Mutating a minibinder against cytochrome c oxidase assembly factor 6

The target is cytochrome c oxidase assembly factor 6 from Cantharellales.

Target sequence: MSTPVAPSREDRKRCWESRDIYFSCLDAAQVVVPGEEGTKCDAQKKAYGTDCAKSWVDYFNKRRVLAERQKATLKEVERQRLEAEAKGFRR

Starting binder: SNNMSREEFERKLRELEHGFIDARQAVREEGEDGEEYIRENIGLFEFLLEKIPERFKPELKRKFRELLRELLEVMAQ

All structures and outcomes here come from computed predictions, and no affinity has been measured.

Trial 1 applies E40->Q to the starting binder, the initial template, and predicted affinity falls steeply. E40, on the binder's second helix, lies against target W16 and W56 and forms salt bridges with target R19 and R63. Glutamine has nearly the same shape but no charge, and the variant cannot be placed reliably on the target, suggesting that the charge matters.

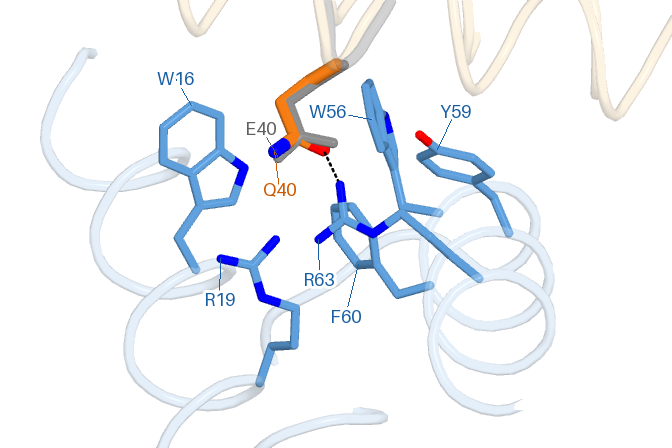
E40->Q near target W16, R19, W56 and R63, with the old side chain gray, the new one orange and target residues blue. Dashes in these pictures mark polar contacts in a single prediction; a bond that most other predictions lack is treated as absent in the text.

Trial 2, E40->R, underperforms badly in silico, again without a dependable binding arrangement. A positive side chain would face target R19 and R63, probably turning attraction into repulsion.

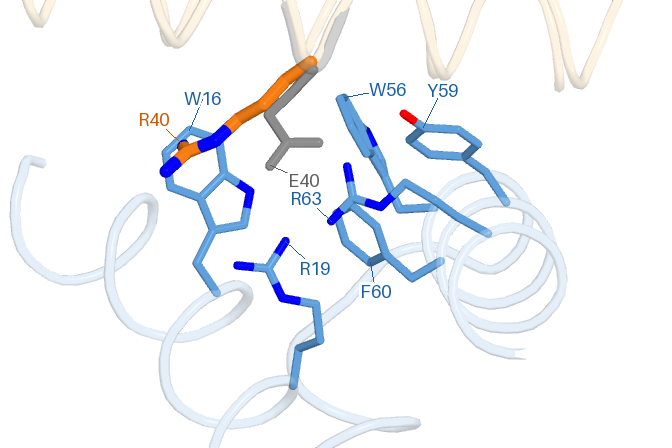
E40->R laid onto the template's pose, near target W16, R19, W56 and R63.

Trial 3 tests K12->Q, which is predicted to be strongly deleterious. Binder K12, on the first helix, only grazes target S55, yet the variant's position becomes uncertain. So light a contact does not explain the result.

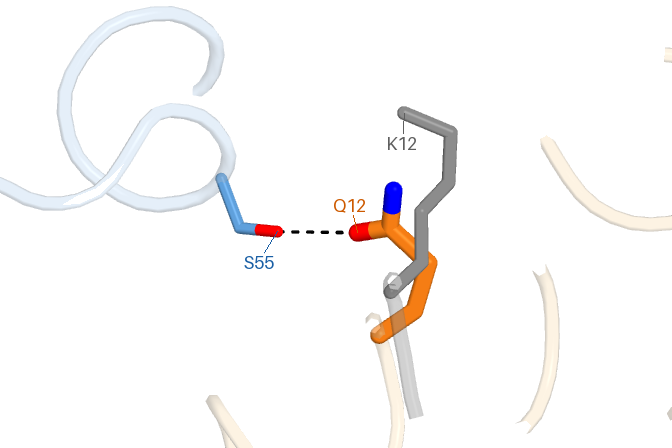
K12->Q beside target S55.

In trial 4, F47->N comes out behind in the prediction. F47, on the second helix, rests against target D58, Y59 and K62, whereas asparagine reaches only Y59. Binder L44 also loses Y59. New contacts elsewhere, including a hydrogen bond from binder E40 to that tyrosine, apparently cannot replace the broad nonpolar face of the ring.

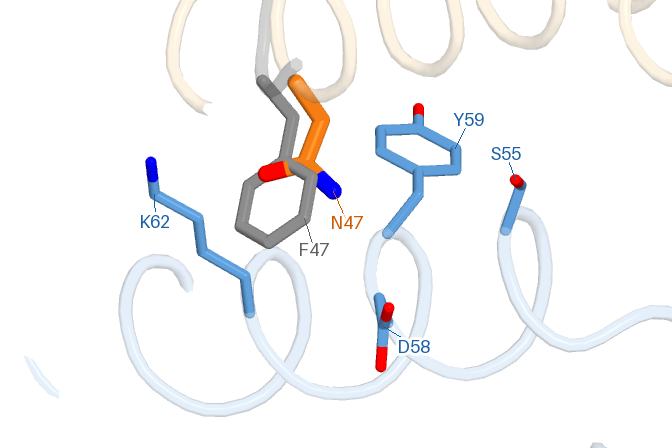
F47->N with target D58, Y59 and K62.

Trial 5 combines E36->D, F47->Q and K51->F on the second helix, and the modelled interface deteriorates sharply. In the template, E36 touches target W16, F47 covers the patch around target Y59, and K51 pairs with target D58. The variant has no well-defined placement. Losing the ring or the salt bridge could contribute, but the mutations cannot be judged separately.

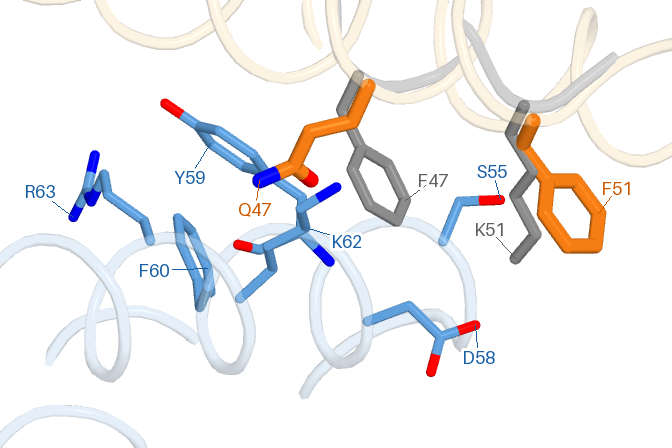
F47->Q and K51->F laid onto the template's pose, near target D58, Y59 and K62.

Trial 6 brings together Q25->N, A26->L and E50->L, and predicted affinity falls. On the first helix, N25 keeps a faint contact with target P7 but loses R12, while L26 packs against target R12 more fully than alanine does. On the second helix, L50 gives up the salt bridge to target K62. That lost pairing is a plausible cost, though it is not isolated here.

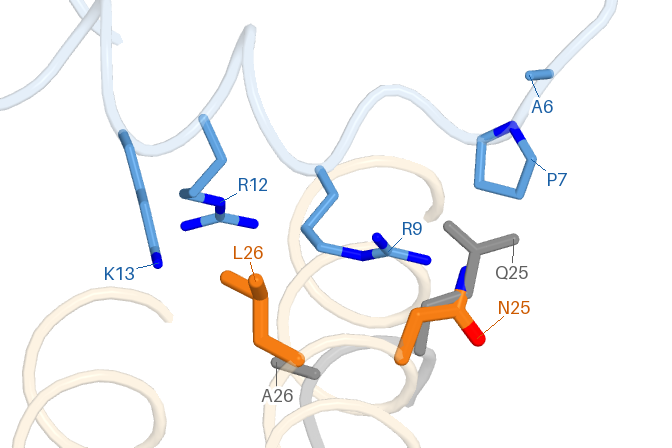
Q25->N and A26->L near target P7 and R12.

With L44->Q in trial 7, the design comes out far behind in the prediction. L44, on the second helix, nestles against target S55, W56 and Y59. With glutamine, no convincing complex emerges, probably because a polar amide is costly to bury against aromatic rings.

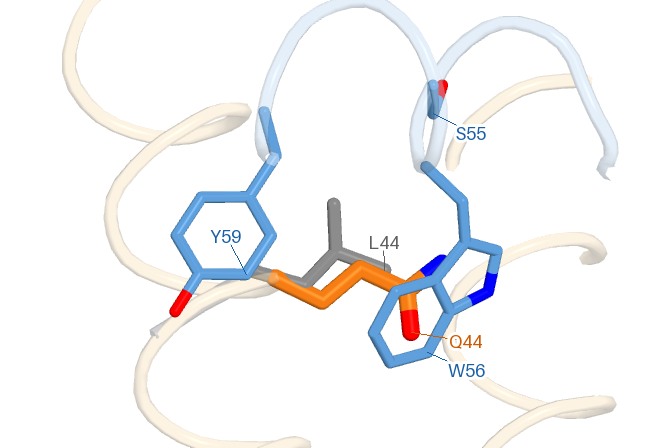
L44->Q laid onto the template's pose, with target S55, W56 and Y59.

Trial 8, E40->V, is predicted to be highly deleterious and leaves the binding arrangement unresolved. Valine might seem to suit target W16 and W56, but it is short and cannot pair with target R19 or R63.

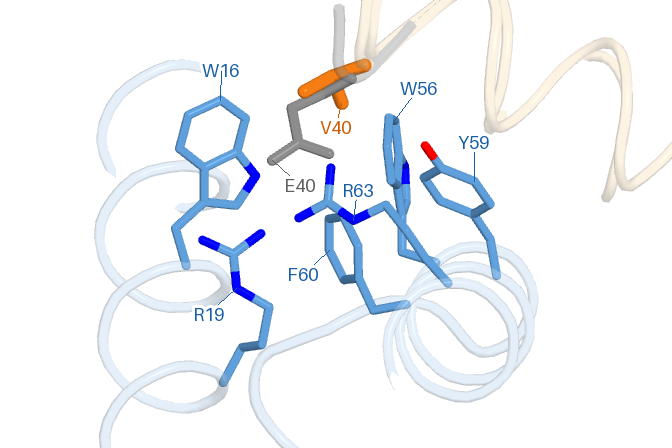
E40->V among target W16, R19, W56 and R63.

Trial 9 makes E15->D, and predicted affinity rises. At this first-helix position, both residues touch target A53 and S55 and hydrogen-bond to the side chain and backbone of S55. The unchanged contacts do not explain the gain, though a shorter, less flexible side chain may make the same bonds at lower cost. This variant becomes the template.

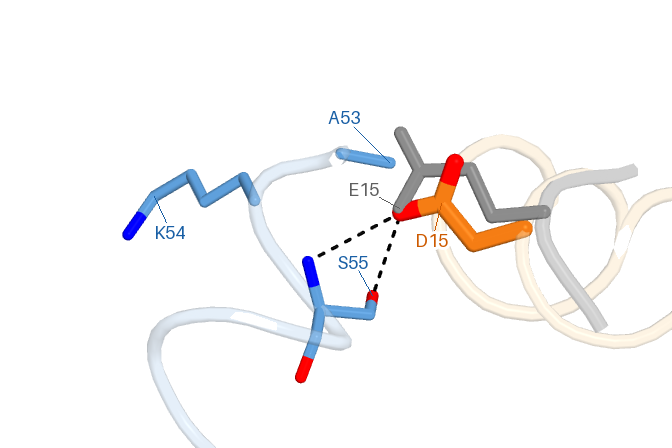
E15->D beside target A53, K54 and S55.

Trial 10, F47->R, underperforms the new template by a wide margin in silico. Arginine could in principle pair with target D58, but the variant finds no reliable placement. It removes the ring from target Y59 and puts positive charge near target K62, and either may be unfavorable.

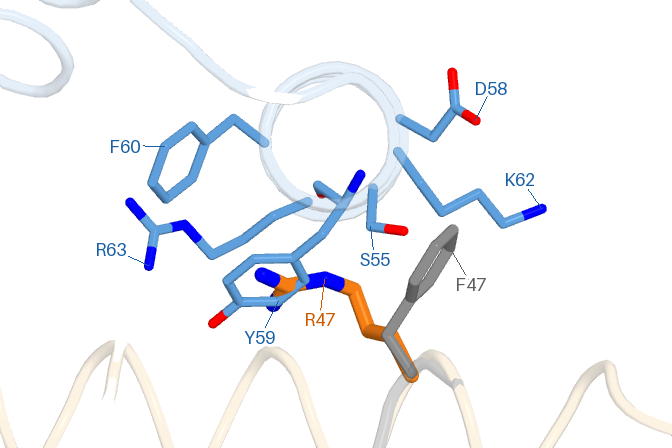
F47->R laid onto the template's pose, near target D58, Y59 and K62.

In trial 11, E40->I sends predicted affinity sharply down. Isoleucine retains contact with target W16 and W56 and adds F60, but the salt bridges to target R19 and R63 vanish. Contacts also shift elsewhere, with binder D22 gaining a salt bridge to target R9 and binder N41 leaving W56. Extra hydrophobic packing seems a poor substitute for the carboxylate.

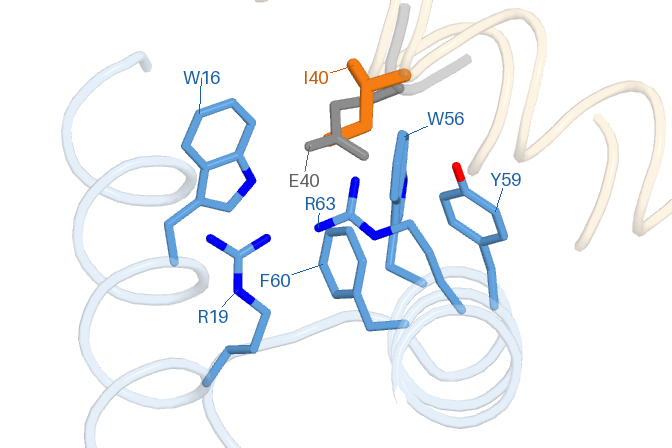
E40->I with target W16, R19, W56, F60 and R63.

Trial 12 tests N41->A, and the modelled interface improves. N41, on the second helix, presses against target W56, which alanine only brushes. Binder D22 gains a salt bridge to target R12, while binder E32 loses one to target R9. Alanine may help by stabilizing the helix or removing a polar group from beside the tryptophan. The mutation joins D15 in the template.

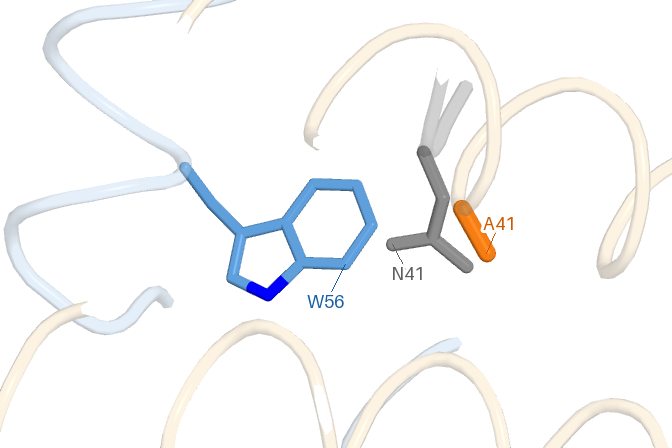
N41->A beside target W56.

Trial 13 combines Y37->I, E40->D and A41->M, all on the second helix, and comes out far behind in the prediction. Y37 packs against target R9, R12 and W16 and hydrogen-bonds to the R9 backbone, whereas isoleucine just skims R12 and W16. D40 keeps the tryptophan contacts and the salt bridge to target R63, and adds a hydrogen bond to target Y59, but loses R19. M41 restores packing on target W56. The shorter acid and the missing ring are both possible causes.

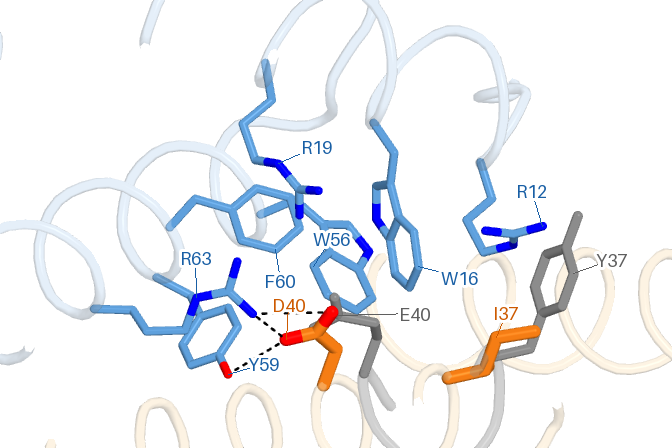
Y37->I and E40->D near target R12, W16, R19, W56 and R63.

Trial 14 introduces D22->I, Q25->E and L72->K, which together outperform the template in silico. On the first helix, position 22 trades contact with target R9 and a salt bridge to R12 for packing against R12 and W16. Position 25 shifts from target R9 to R12. K72, on the third helix, makes no lasting target contact. Elsewhere, binder E29 pairs with target R12, and binder D15 and E40 gain hydrogen bonds to target W56 and W16, respectively. Covering the tryptophan while acids surround the arginine may explain the gain, but no mutation can take sole credit. All three enter the template.

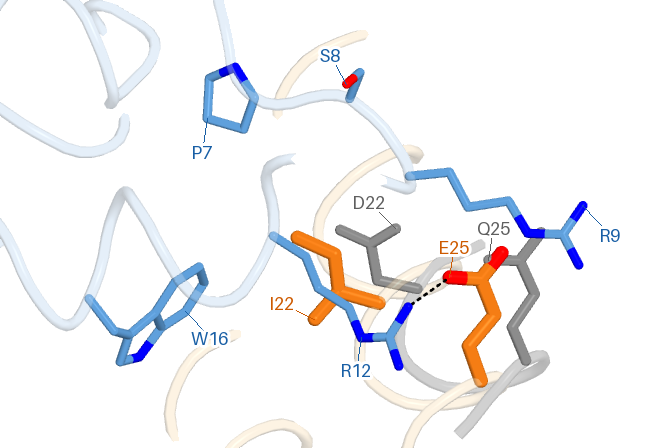
D22->I and Q25->E near target R9, R12 and W16.

Trial 15, with K12->H, H18->S and I21->S on the first helix, is predicted to be neutral. Binder H12 packs against and hydrogen-bonds to target S55. S18, where histidine had no persistent contact, touches target P7 and hydrogen-bonds to target R12, while position 21 stays unengaged. These gains may be offset as binder D15 loses hydrogen bonds to the target S55 backbone and W56, and binder E29 loses its salt bridge. The template stays.

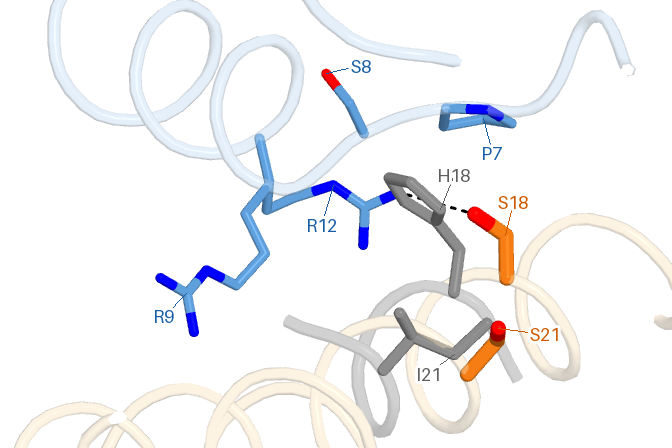
H18->S and I21->S near target P7 and R12.

Trial 16 takes K12->H alone, and predicted affinity is essentially unchanged. Histidine again engages target S55, and binder I22 again extends over target P7, S8 and R9, but the hydrogen bonds and salt bridge gained elsewhere in trial 14 disappear. Lysine is evidently not required here, which leaves the glutamine result unexplained. The template keeps K12.

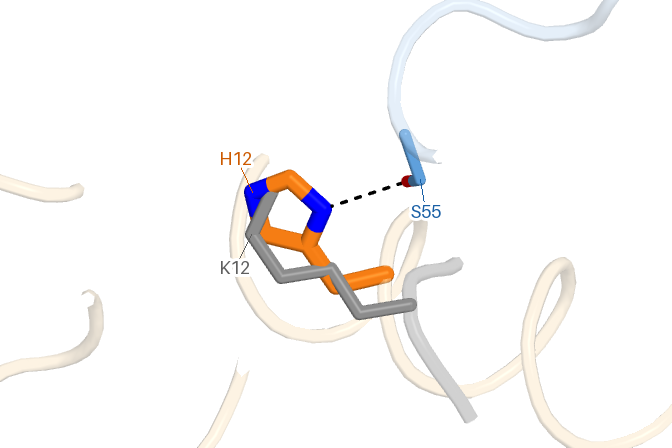
K12->H beside target S55.

In trial 17, E50->D comes out level with the template in the prediction. Aspartate preserves the salt bridge to target K62, suggesting that either acid can reach this flexible lysine. The template keeps E50.

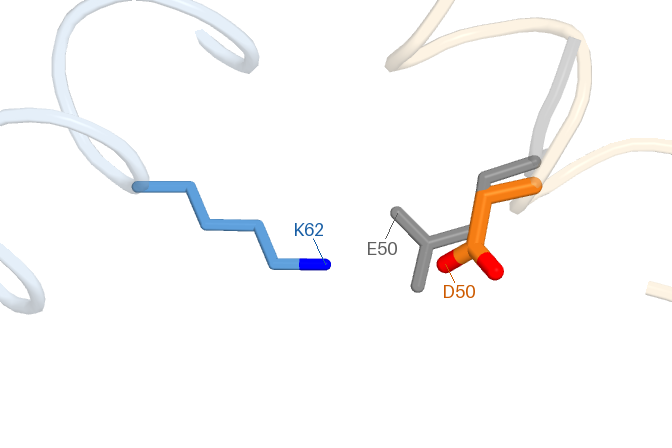
E50->D beside target K62.

The best design is the template from trial 14, carrying E15->D, D22->I, Q25->E, N41->A and L72->K. It far outperforms the starting binder in silico, and its interface is modelled with confidence.

Final binder: SNNMSREEFERKLRDLEHGFIIAREAVREEGEDGEEYIREAIGLFEFLLEKIPERFKPELKRKFRELLRELKEVMAQ

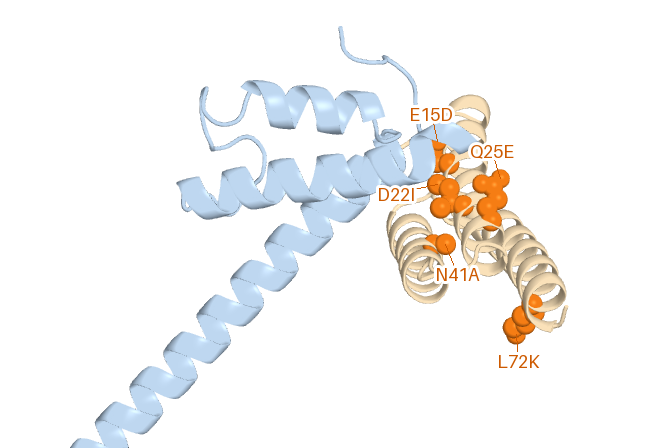
The final complex, with the target pale blue, the binder pale orange and side chains that differ from the start as orange spheres.

The predictions favor a binder that covers the target's aromatic residues and meets the neighboring basic residues with acids. At binder position 40, they favor glutamate, which lies against target W16 and W56 while reaching both R19 and R63. Binder L44 and F47 supply nonpolar bulk around target Y59. Aspartate is preferred to glutamate at position 15, facing target S55, and alanine to asparagine at position 41, beside target W56.

With less certainty, since the evidence comes from combined mutations, the predictions support binder I22 and Y37 against target W16, and acids such as binder E25, E29 and E32 around target R12. Either acid serves at position 50, opposite target K62. They argue against neutral or positive residues at binder position 40, polar replacements at 44 and 47, and glutamine at 12. Added contacts alone are a poor guide, since several variants gain them without any rise in predicted affinity.